# Nanobody edits against YceD

The target is the large ribosomal RNA subunit accumulation protein YceD from Vibrionaceae.

Target sequence: MQKVKIPRTVDPIKAAQKRLDYDGIIQVDLFKRLEETVGGVKCDADVSLSFGFDEQRLVVISGKASIEVDLQCQRCNEVFPHRCDVDFTYTPNLGKKSEDAPESYDLVDRNEYGEVDLIQLVEDEFIIGLPQVAMHDQSDCRVDSDNMVFGDIPDEVPEDKPNPFDVLKSLKR

Starting nanobody, numbered sequentially along the chain: DVQLVESGGGLVQPGGSLRLSCAASESSFFRYAMAWYRQGPGEQRELVAVISGKRKTYYADSVKGRFTISRDNAKNMVYLLMSNLRPEDTAVYYCNRLSDSPWGQGTQVTVSS

Predicted structure:
């Protein structure tokens, strides 16, 4: 079954007046910033968006999205798959009225045509939603705590008798 | 008309620490996700760390475990605590919204012996 493609931009006021709901996809090739941030973006994003007004008559964009990315384990450098699931609530910045929006809403700007870039919004949420510690199950890597040697001293340097002629060997020509 | 001021940069030895600060002229600015970026000599600007308005965080692989982003909404401040600094962390550091321009002047961090 083909899913609907999420439009890049929307007039958020008109969308809220119509109480639009999207349940569709954003194609993977549109996530350039996410691609630069992770080891690879594996699939189109699944995205659900709802537009409406809250009790204070603020425009509200509510959404959920999911995508699969490859992350690089911080300790062992191996790539592993990660599913990123995000949920969000935005209100478009309409000037002074938006200053009174609930703190639970994030703000999103409108472009010169009064429209919100939905793809940028969802991509921002995926970047924010990436894990603080990227370690796969194999990041128990057998070496995960201490295999990086930092100024380690060779465990054995036999102290042979000092011999003046041994110094001359190290000066070989 | 929001203005951002980065500060706290300087010269530090390898293994040292610095705390960068970002102040905004308007409190509503921190309703957005905030990020630190850096640009080293001859390099493109790269994302370093992100903190959302709800304090979710993300870090670039090159700084995970060494850098900590935080925010103080009462003071309208975002911070970057940098620990165990390396010469490759030398860059101009910029604070901005996650996907925004224009850029401020930034604050120079130099890690050298």
């Amino acid at each position: 079954m083909q899913k609907v493609k999420i439009p890049r931009t929307v007039d958020p006021i008109k969308a809220a007046q119509k109480r639009l709901d999207y349940d569709g996809i954003i194609q993977v090739d549109l996530f350039k910033r996410l691609e630069e941030t992770v080891g690879g973006v594996k699939c189109d994003a699944d995205v659900s968006l709802s537009f409406g007004f809250d009790e204070q008559r603020l425009v509200v964009i509510s959404g959920k999205a999911s995508i699969e990315v490859d992350l690089q384990c911080q300790r062992c450098n191996e790539v592993f798959p990660h599913r990123c699931d995000v949920d969000f609530t935005y209100t478009p910045n309409l000037g002074k009225k938006s200053e009174d929006a609930p703190e639970s809403y994030d703000l999103v700007d409108r472009n010169e045509y009064g429209e919100v870039d939905l793809i940028q919004l969802v991509e921002d949420e995926f970047i924010i939603g990436l894990p603080q510690v990227a370690m796969h199950d194999q990041s128990d890597c057998r070496v995960d705590s201490d295999n990086m040697v930092f100024g380690d001293i060779p465990d054995e340097v036999p102290e042979d008798k000092p011999n003046p002629f041994d110094v001359l060997k190290s000066l070989k020509r | 008309d929001v203005q951002l001021v980065e500060s706290g940069g300087g010269l530090v030895q390898p293994g040292g620490s610095l705390r960068l600060s970002c102040a905004a002229s308007e409190s509503s600015f921190f309703r957005y996700a905030m990020a630190w970026y850096r640009q080293g000599p001859g390099e493109q600007r790269e994302l370093v760390a992100v903190i959302s308005g709800k304090r979710k965080t993300y870090y670039a692989d090159s700084v995970k475990g060494r850098f900590t982003i935080s925010r103080d909404n009462a003071k309208n401040m975002v911070y970057l605590l940098m620990s165990n600094l390396r010469p490759e962390d030398t860059a101009v550091y910029y604070c901005n919204r996650l996907s925004d321009s224009p850029w401020g002047q930034g604050t120079q961090v130099t890690v050298s012996s």

All structures and outcomes described here are computed predictions, not measurements.

## Y32N + G53S + R97V + S99T

Bearing Y32N + G53S + R97V + S99T, the binder is predicted to bind far less strongly than the starting design, which remains the template for editing. In the template, Y32 in CDR1 hydrogen-bonds to target N93 and D109. In CDR3, R97 forms a salt bridge with target D109, and S99 hydrogen-bonds to target Q120 and D124. The new design cannot be placed reliably on the target. Removing both an aromatic ring and a positive charge beside target D109 is a plausible cause.

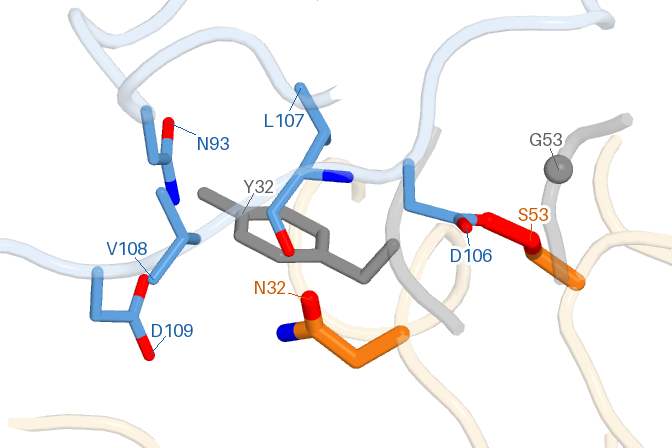
Y32N and G53S beside target N93 and D106 to D109, with old side chains in gray, new ones in orange and target residues in blue. Only one of the repeated predictions is pictured each time, with dashes for its possible hydrogen bonds; the text follows the consensus of the predictions, so the two can differ.

## F30S + G53S

Relative to the template, F30S + G53S probably binds about the same. Binder position 30 has no stable contact before or after. In CDR2, S53 hydrogen-bonds to target D106, which glycine only grazes, and in the shifted pose binder R31 pairs its backbone with that of target L107. These bonds bring no evident net gain, and the template is unchanged.

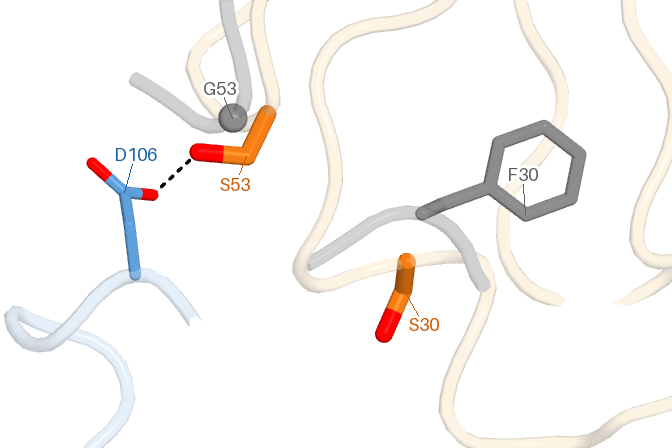
G53S and F30S, shown with target D106.

## R31F + G53S + K56R + Y58N

With R31F + G53S + K56R + Y58N, the predicted affinity rises. The pose shifts, and F31 trades the arginine's hydrogen bonds to the backbone of target A101, P102 and Y105 for packing against target N93, S98 and L107 to D109. Binder S53 hydrogen-bonds to target D106 and the L107 backbone. Binder R56 still lies against target I128 but adds salt bridges to target D106 and E125, while N58 hydrogen-bonds to the target backbone at I128 and L130 rather than T37.

Elsewhere, binder S52 gains a hydrogen bond to target D106, and Y32 loses its bond to target N93. Surrounding the target's acidic D106 with donors and positive charge may help, although no edit can be credited alone. This design becomes the template.

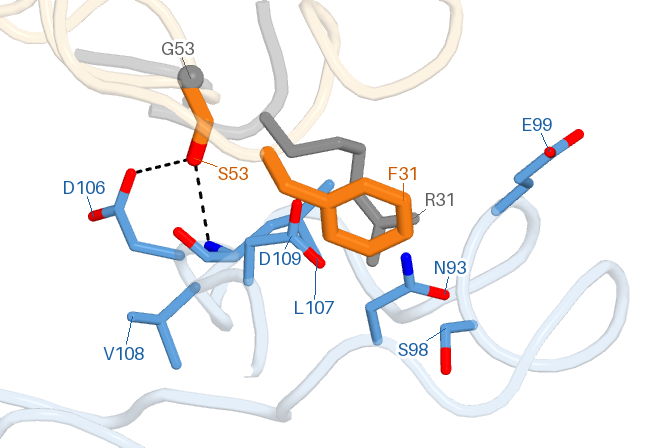
R31F and G53S near target N93, S98, E99 and D106 to D109, with the old binder laid onto the new pose.

## R56L + T57N

Predicted affinity after R56L + T57N stands far below that of the template, which is retained. No dependable pose emerges. Leucine cannot form the salt bridges that binder R56 makes with target D106 and E125, whereas T57 only brushes target Q132, so the lost arginine is the likelier cause.

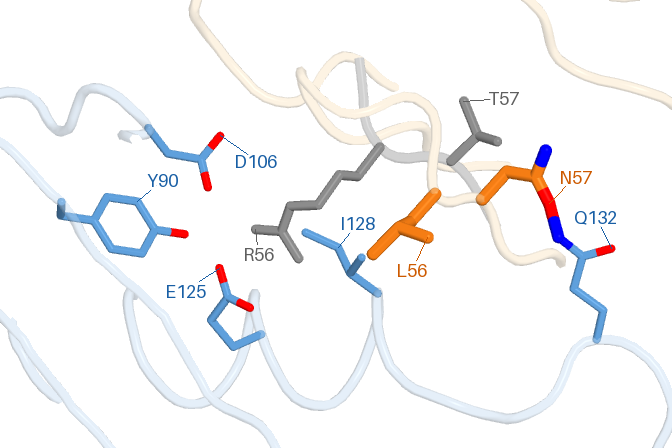
R56L and T57N with target Y90, D106, E125, I128 and Q132.

## F31Y + N58L

Bearing F31Y + N58L, the binder is expected to bind far less strongly, and both edits are dropped. Its position on the target becomes uncertain. Leucine lacks the amide of binder N58, a residue that hydrogen-bonds to the target backbone at I128 and L130, and the tyrosine hydroxyl may fit poorly where F31 packs. Either could be responsible.

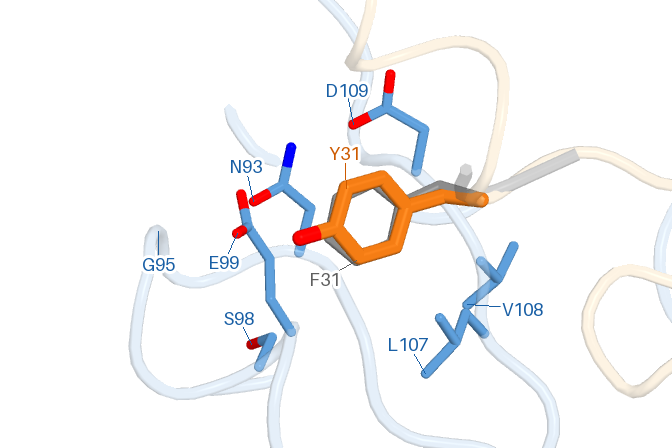
F31Y near target N93, S98, E99 and L107 to D109, with the variant laid onto the template's pose.

## S52P + K54R + S99G + D100P

Relative to the template, S52P + K54R + S99G + D100P is predicted to bind far worse, and no reliable complex is obtained. In the template, binder S52 hydrogen-bonds to target D106, K54 lies along target Y105 to L107, and S99 rests on target Q120. Proline removes the S52 hydroxyl, and the prolines and glycine could reshape CDR2 and CDR3 together. None of the edits is kept.

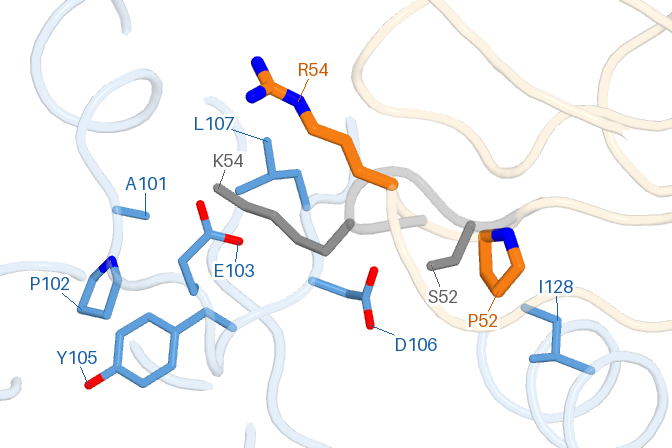
K54R and S52P near target A101, Y105, D106, L107 and I128, with the variant laid onto the template's pose.

## F31L + R55G

With F31L + R55G, the computed affinity falls, so the template stands. Binder L31 still touches target N93, L107 and D109 but no longer packs against S98 or V108. Binder S53 also loses its packing on target L107, although N58 gains a hydrogen bond to target Q132. Since binder position 55 has no lasting contact in either design, the loss may reflect leucine covering less surface than a flat phenyl ring.

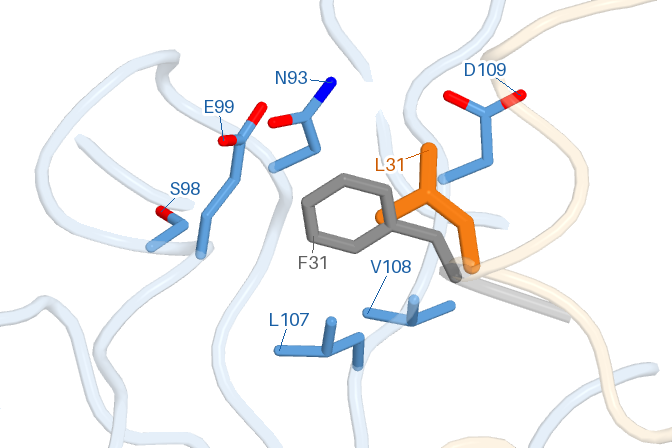
F31L among target N93, S98, E99 and L107 to D109.

## Y32V + S52T + K54M + N58I

Modelled affinity after Y32V + S52T + K54M + N58I stands far below that of the template, and the design is set aside without a trustworthy pose. Every replaced residue hydrogen-bonds to the target: Y32 to D109, S52 to D106, K54 to A101 and D106, and N58 to I128 and L130. The mostly nonpolar replacements probably leave some of these partners unsatisfied.

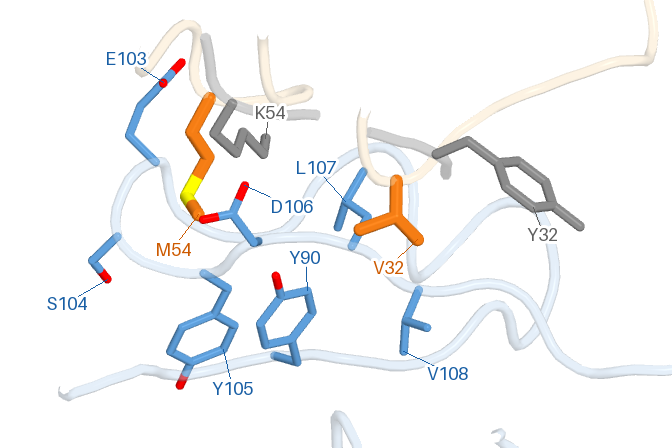
K54M and Y32V near target Y90 and E103 to V108, with the variant laid onto the template's pose.

## F31L + N58A + L98R + S101G

Bearing F31L + N58A + L98R + S101G, the binder is predicted to bind far less strongly, and its placement is unresolved. L98R puts a charge where leucine meets target D124 and the nonpolar I127 and I128. N58A removes a hydrogen-bonding amide, and F31L repeats an edit from a design already predicted to be weaker. Any of these may contribute, and the template is kept.

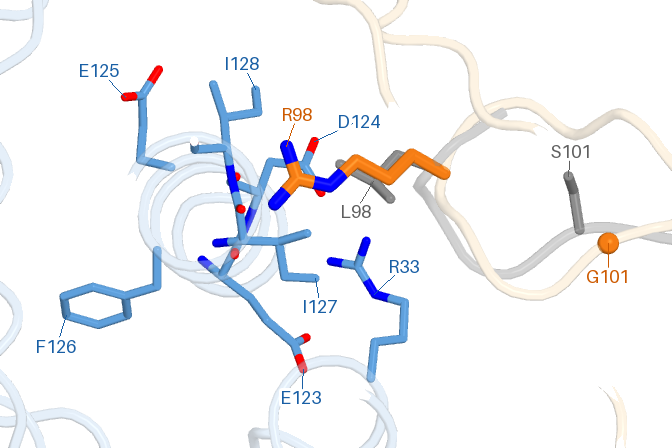
L98R and S101G with target R33 and E123 to I128, with the variant laid onto the template's pose.

## A33I + R56K

Relative to the template, A33I + R56K is expected to bind far worse and is not carried forward. No pose is well defined. Binder A33 lies just within reach of target D124 and I128, where a branched isoleucine may crowd the interface. Lysine preserves the charge at binder position 56, but in the starting design it lacks arginine's salt bridges, suggesting that charge alone may not suffice.

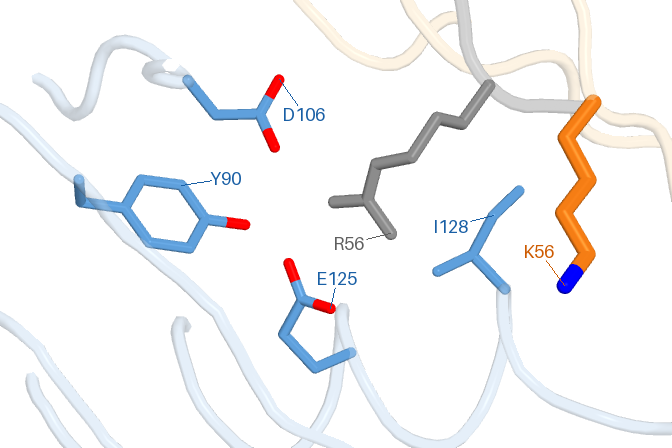
R56K with target Y90, D106, E125 and I128.

## S28T + F30S

With S28T + F30S, the modelled affinity rises, and this design becomes the template. In CDR1, T28 keeps the hydrogen bond to target D109 and adds packing against it, while S30 gives up most of phenylalanine's contact with target E99 and L107. As the pose shifts, binder F31 reaches target E99, S99 meets target R33 and D100 hydrogen-bonds to target Q120, although L98 leaves target I127 and I128. The threonine methyl or the room freed at position 30 could underlie the gain.

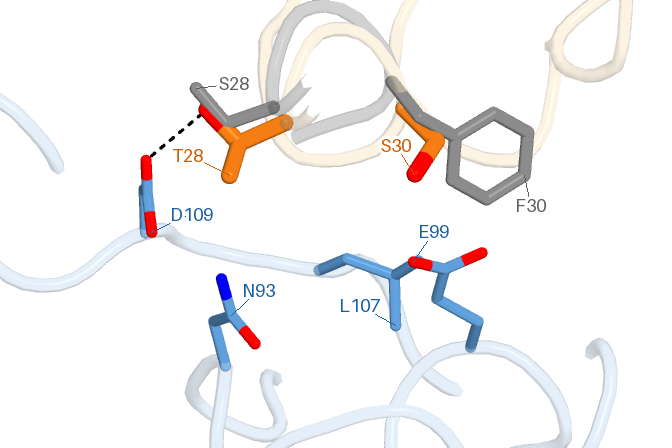
F30S and S28T with target N93, E99, L107 and D109.

## R55G + D100G

Predicted affinity after R55G + D100G stands above that of the template, and both edits are carried forward. Neither glycine holds a steady contact, and the hydrogen bond from binder D100 to target Q120 is lost, so contacts at the edited positions do not explain the gain. The effect may be indirect: in the shifted pose, binder L98 returns to target I127 and I128, and the T57 backbone hydrogen-bonds to target Q132. The presence of R55G here also points toward F31L as the liability in F31L + R55G.

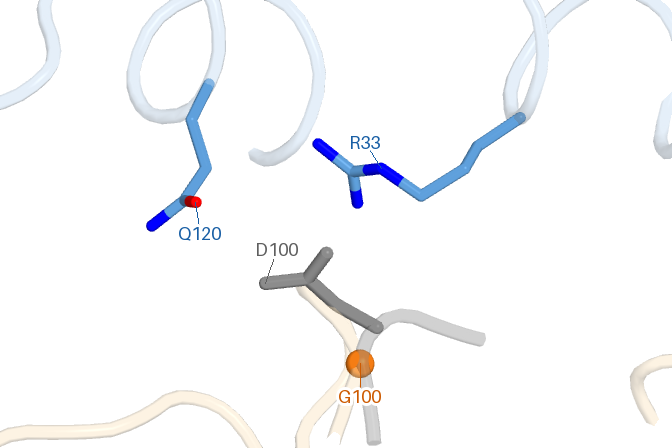
D100G with target R33 and Q120.

## Y32H + V50I + S52A + L98Y

Bearing Y32H + V50I + S52A + L98Y, the binder is computed to bind far less strongly. Binder H32 and I50 preserve the contacts with target D109 and I128, respectively. However, A52 loses the hydrogen bond to target D106, Y98 packs against target R33 instead of I128, and T57 loses its backbone bond to target Q132. The missing hydroxyl at position 52 and the bulk at position 98 are plausible causes. The template is unchanged.

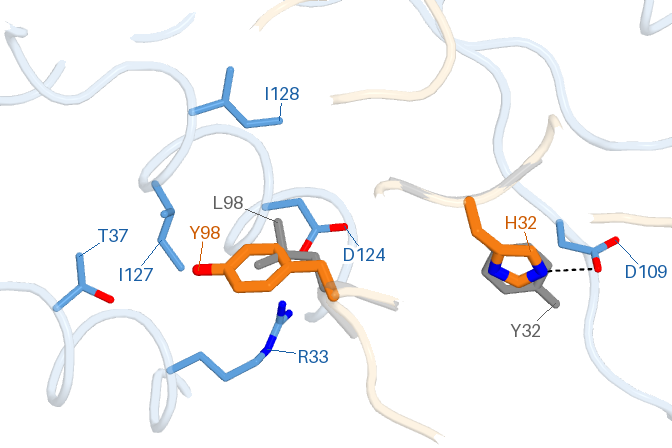
L98Y and Y32H with target R33, T37, D109, D124, I127 and I128.

## S53M + T57L

Relative to the template, S53M + T57L is predicted to bind far worse and is discarded. Binder M53 touches target D106 and L107 but makes none of serine's hydrogen bonds to them. Binder L57 keeps the backbone bond to target Q132, which suggests that position 53 matters more. Contacts from binder V50 to target I128 and from framework D61 to target Q74 also disappear.

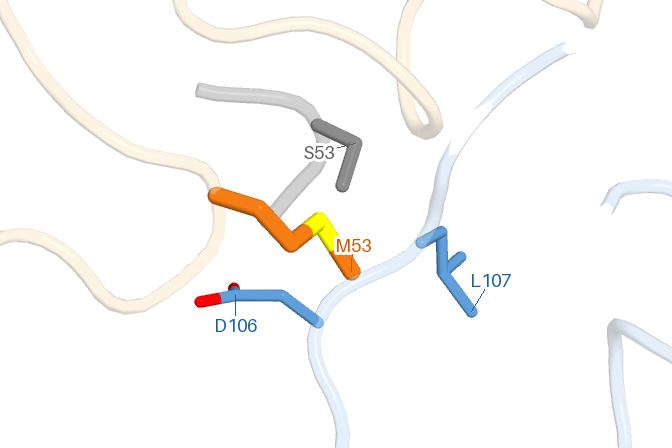
S53M with target D106 and L107.

## F31R + K54R

With F31R + K54R, the expected affinity falls sharply, and the template is retained. Binder R31 returns to the backbone of target A101, P102 and Y105, giving up most of phenylalanine's packing. Binder R54 gains a salt bridge to target D106 but loses its backbone bond to that residue. The pose shifts, breaking the hydrogen bonds from binder T28 to target D109 and from S52 to target D106. The new polar contacts apparently do not repay these losses.

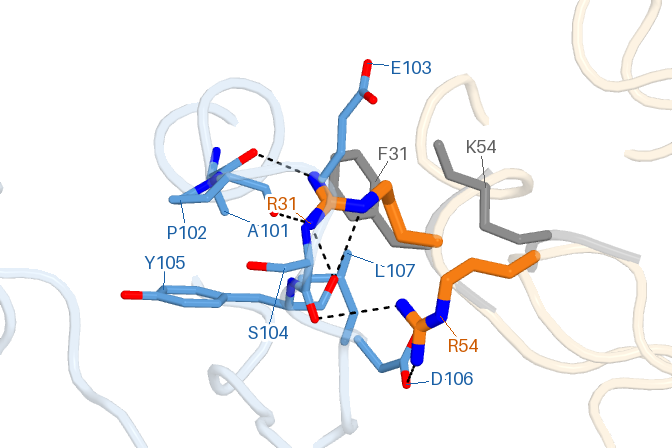
F31R and K54R along target A101 to L107, with the old binder laid onto the new pose.

## Final design and target preferences

The best design carries S28T + F30S + R31F + G53S + R55G + K56R + Y58N + D100G. It is predicted to bind far better than the starting nanobody, with a confidently modelled interface.

Final sequence: DVQLVESGGGLVQPGGSLRLSCAASESTFSFYAMAWYRQGPGEQRELVAVISSKGRTNYADSVKGRFTISRDNAKNMVYLLMSNLRPEDTAVYYCNRLSGSPWGQGTQVTVSS

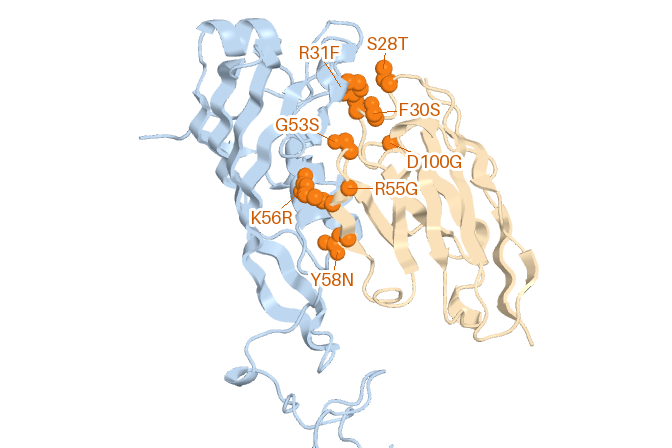
The final complex, with the target in pale blue, the binder in pale orange and side chains that differ from the start as orange spheres.

Because every design combines edits, preferences at single positions are inferences. In CDR1, the predictions favor phenylalanine at position 31, spread over target N93, S98, E99 and L107 to D109, with T28 and Y32 hydrogen-bonding to target D109. In CDR2, they favor small hydroxyl side chains at positions 52 and 53 and lysine at 54, all gathered around target D106. Arginine at 56 bridges target D106 and E125, and asparagine at 58 engages the target backbone at I128 and L130. In CDR3, leucine at 98 suits the nonpolar target I127 and I128. Small residues are accommodated at binder positions 30, 55 and 100.

The predictions disfavor designs that replace F31 with leucine, tyrosine or arginine, put nonpolar side chains at binder positions 52, 53, 54, 56 or 58, or enlarge A33 or L98. Even exchanges of lysine and arginine away from K54 and R56 occur only in designs predicted to be much weaker.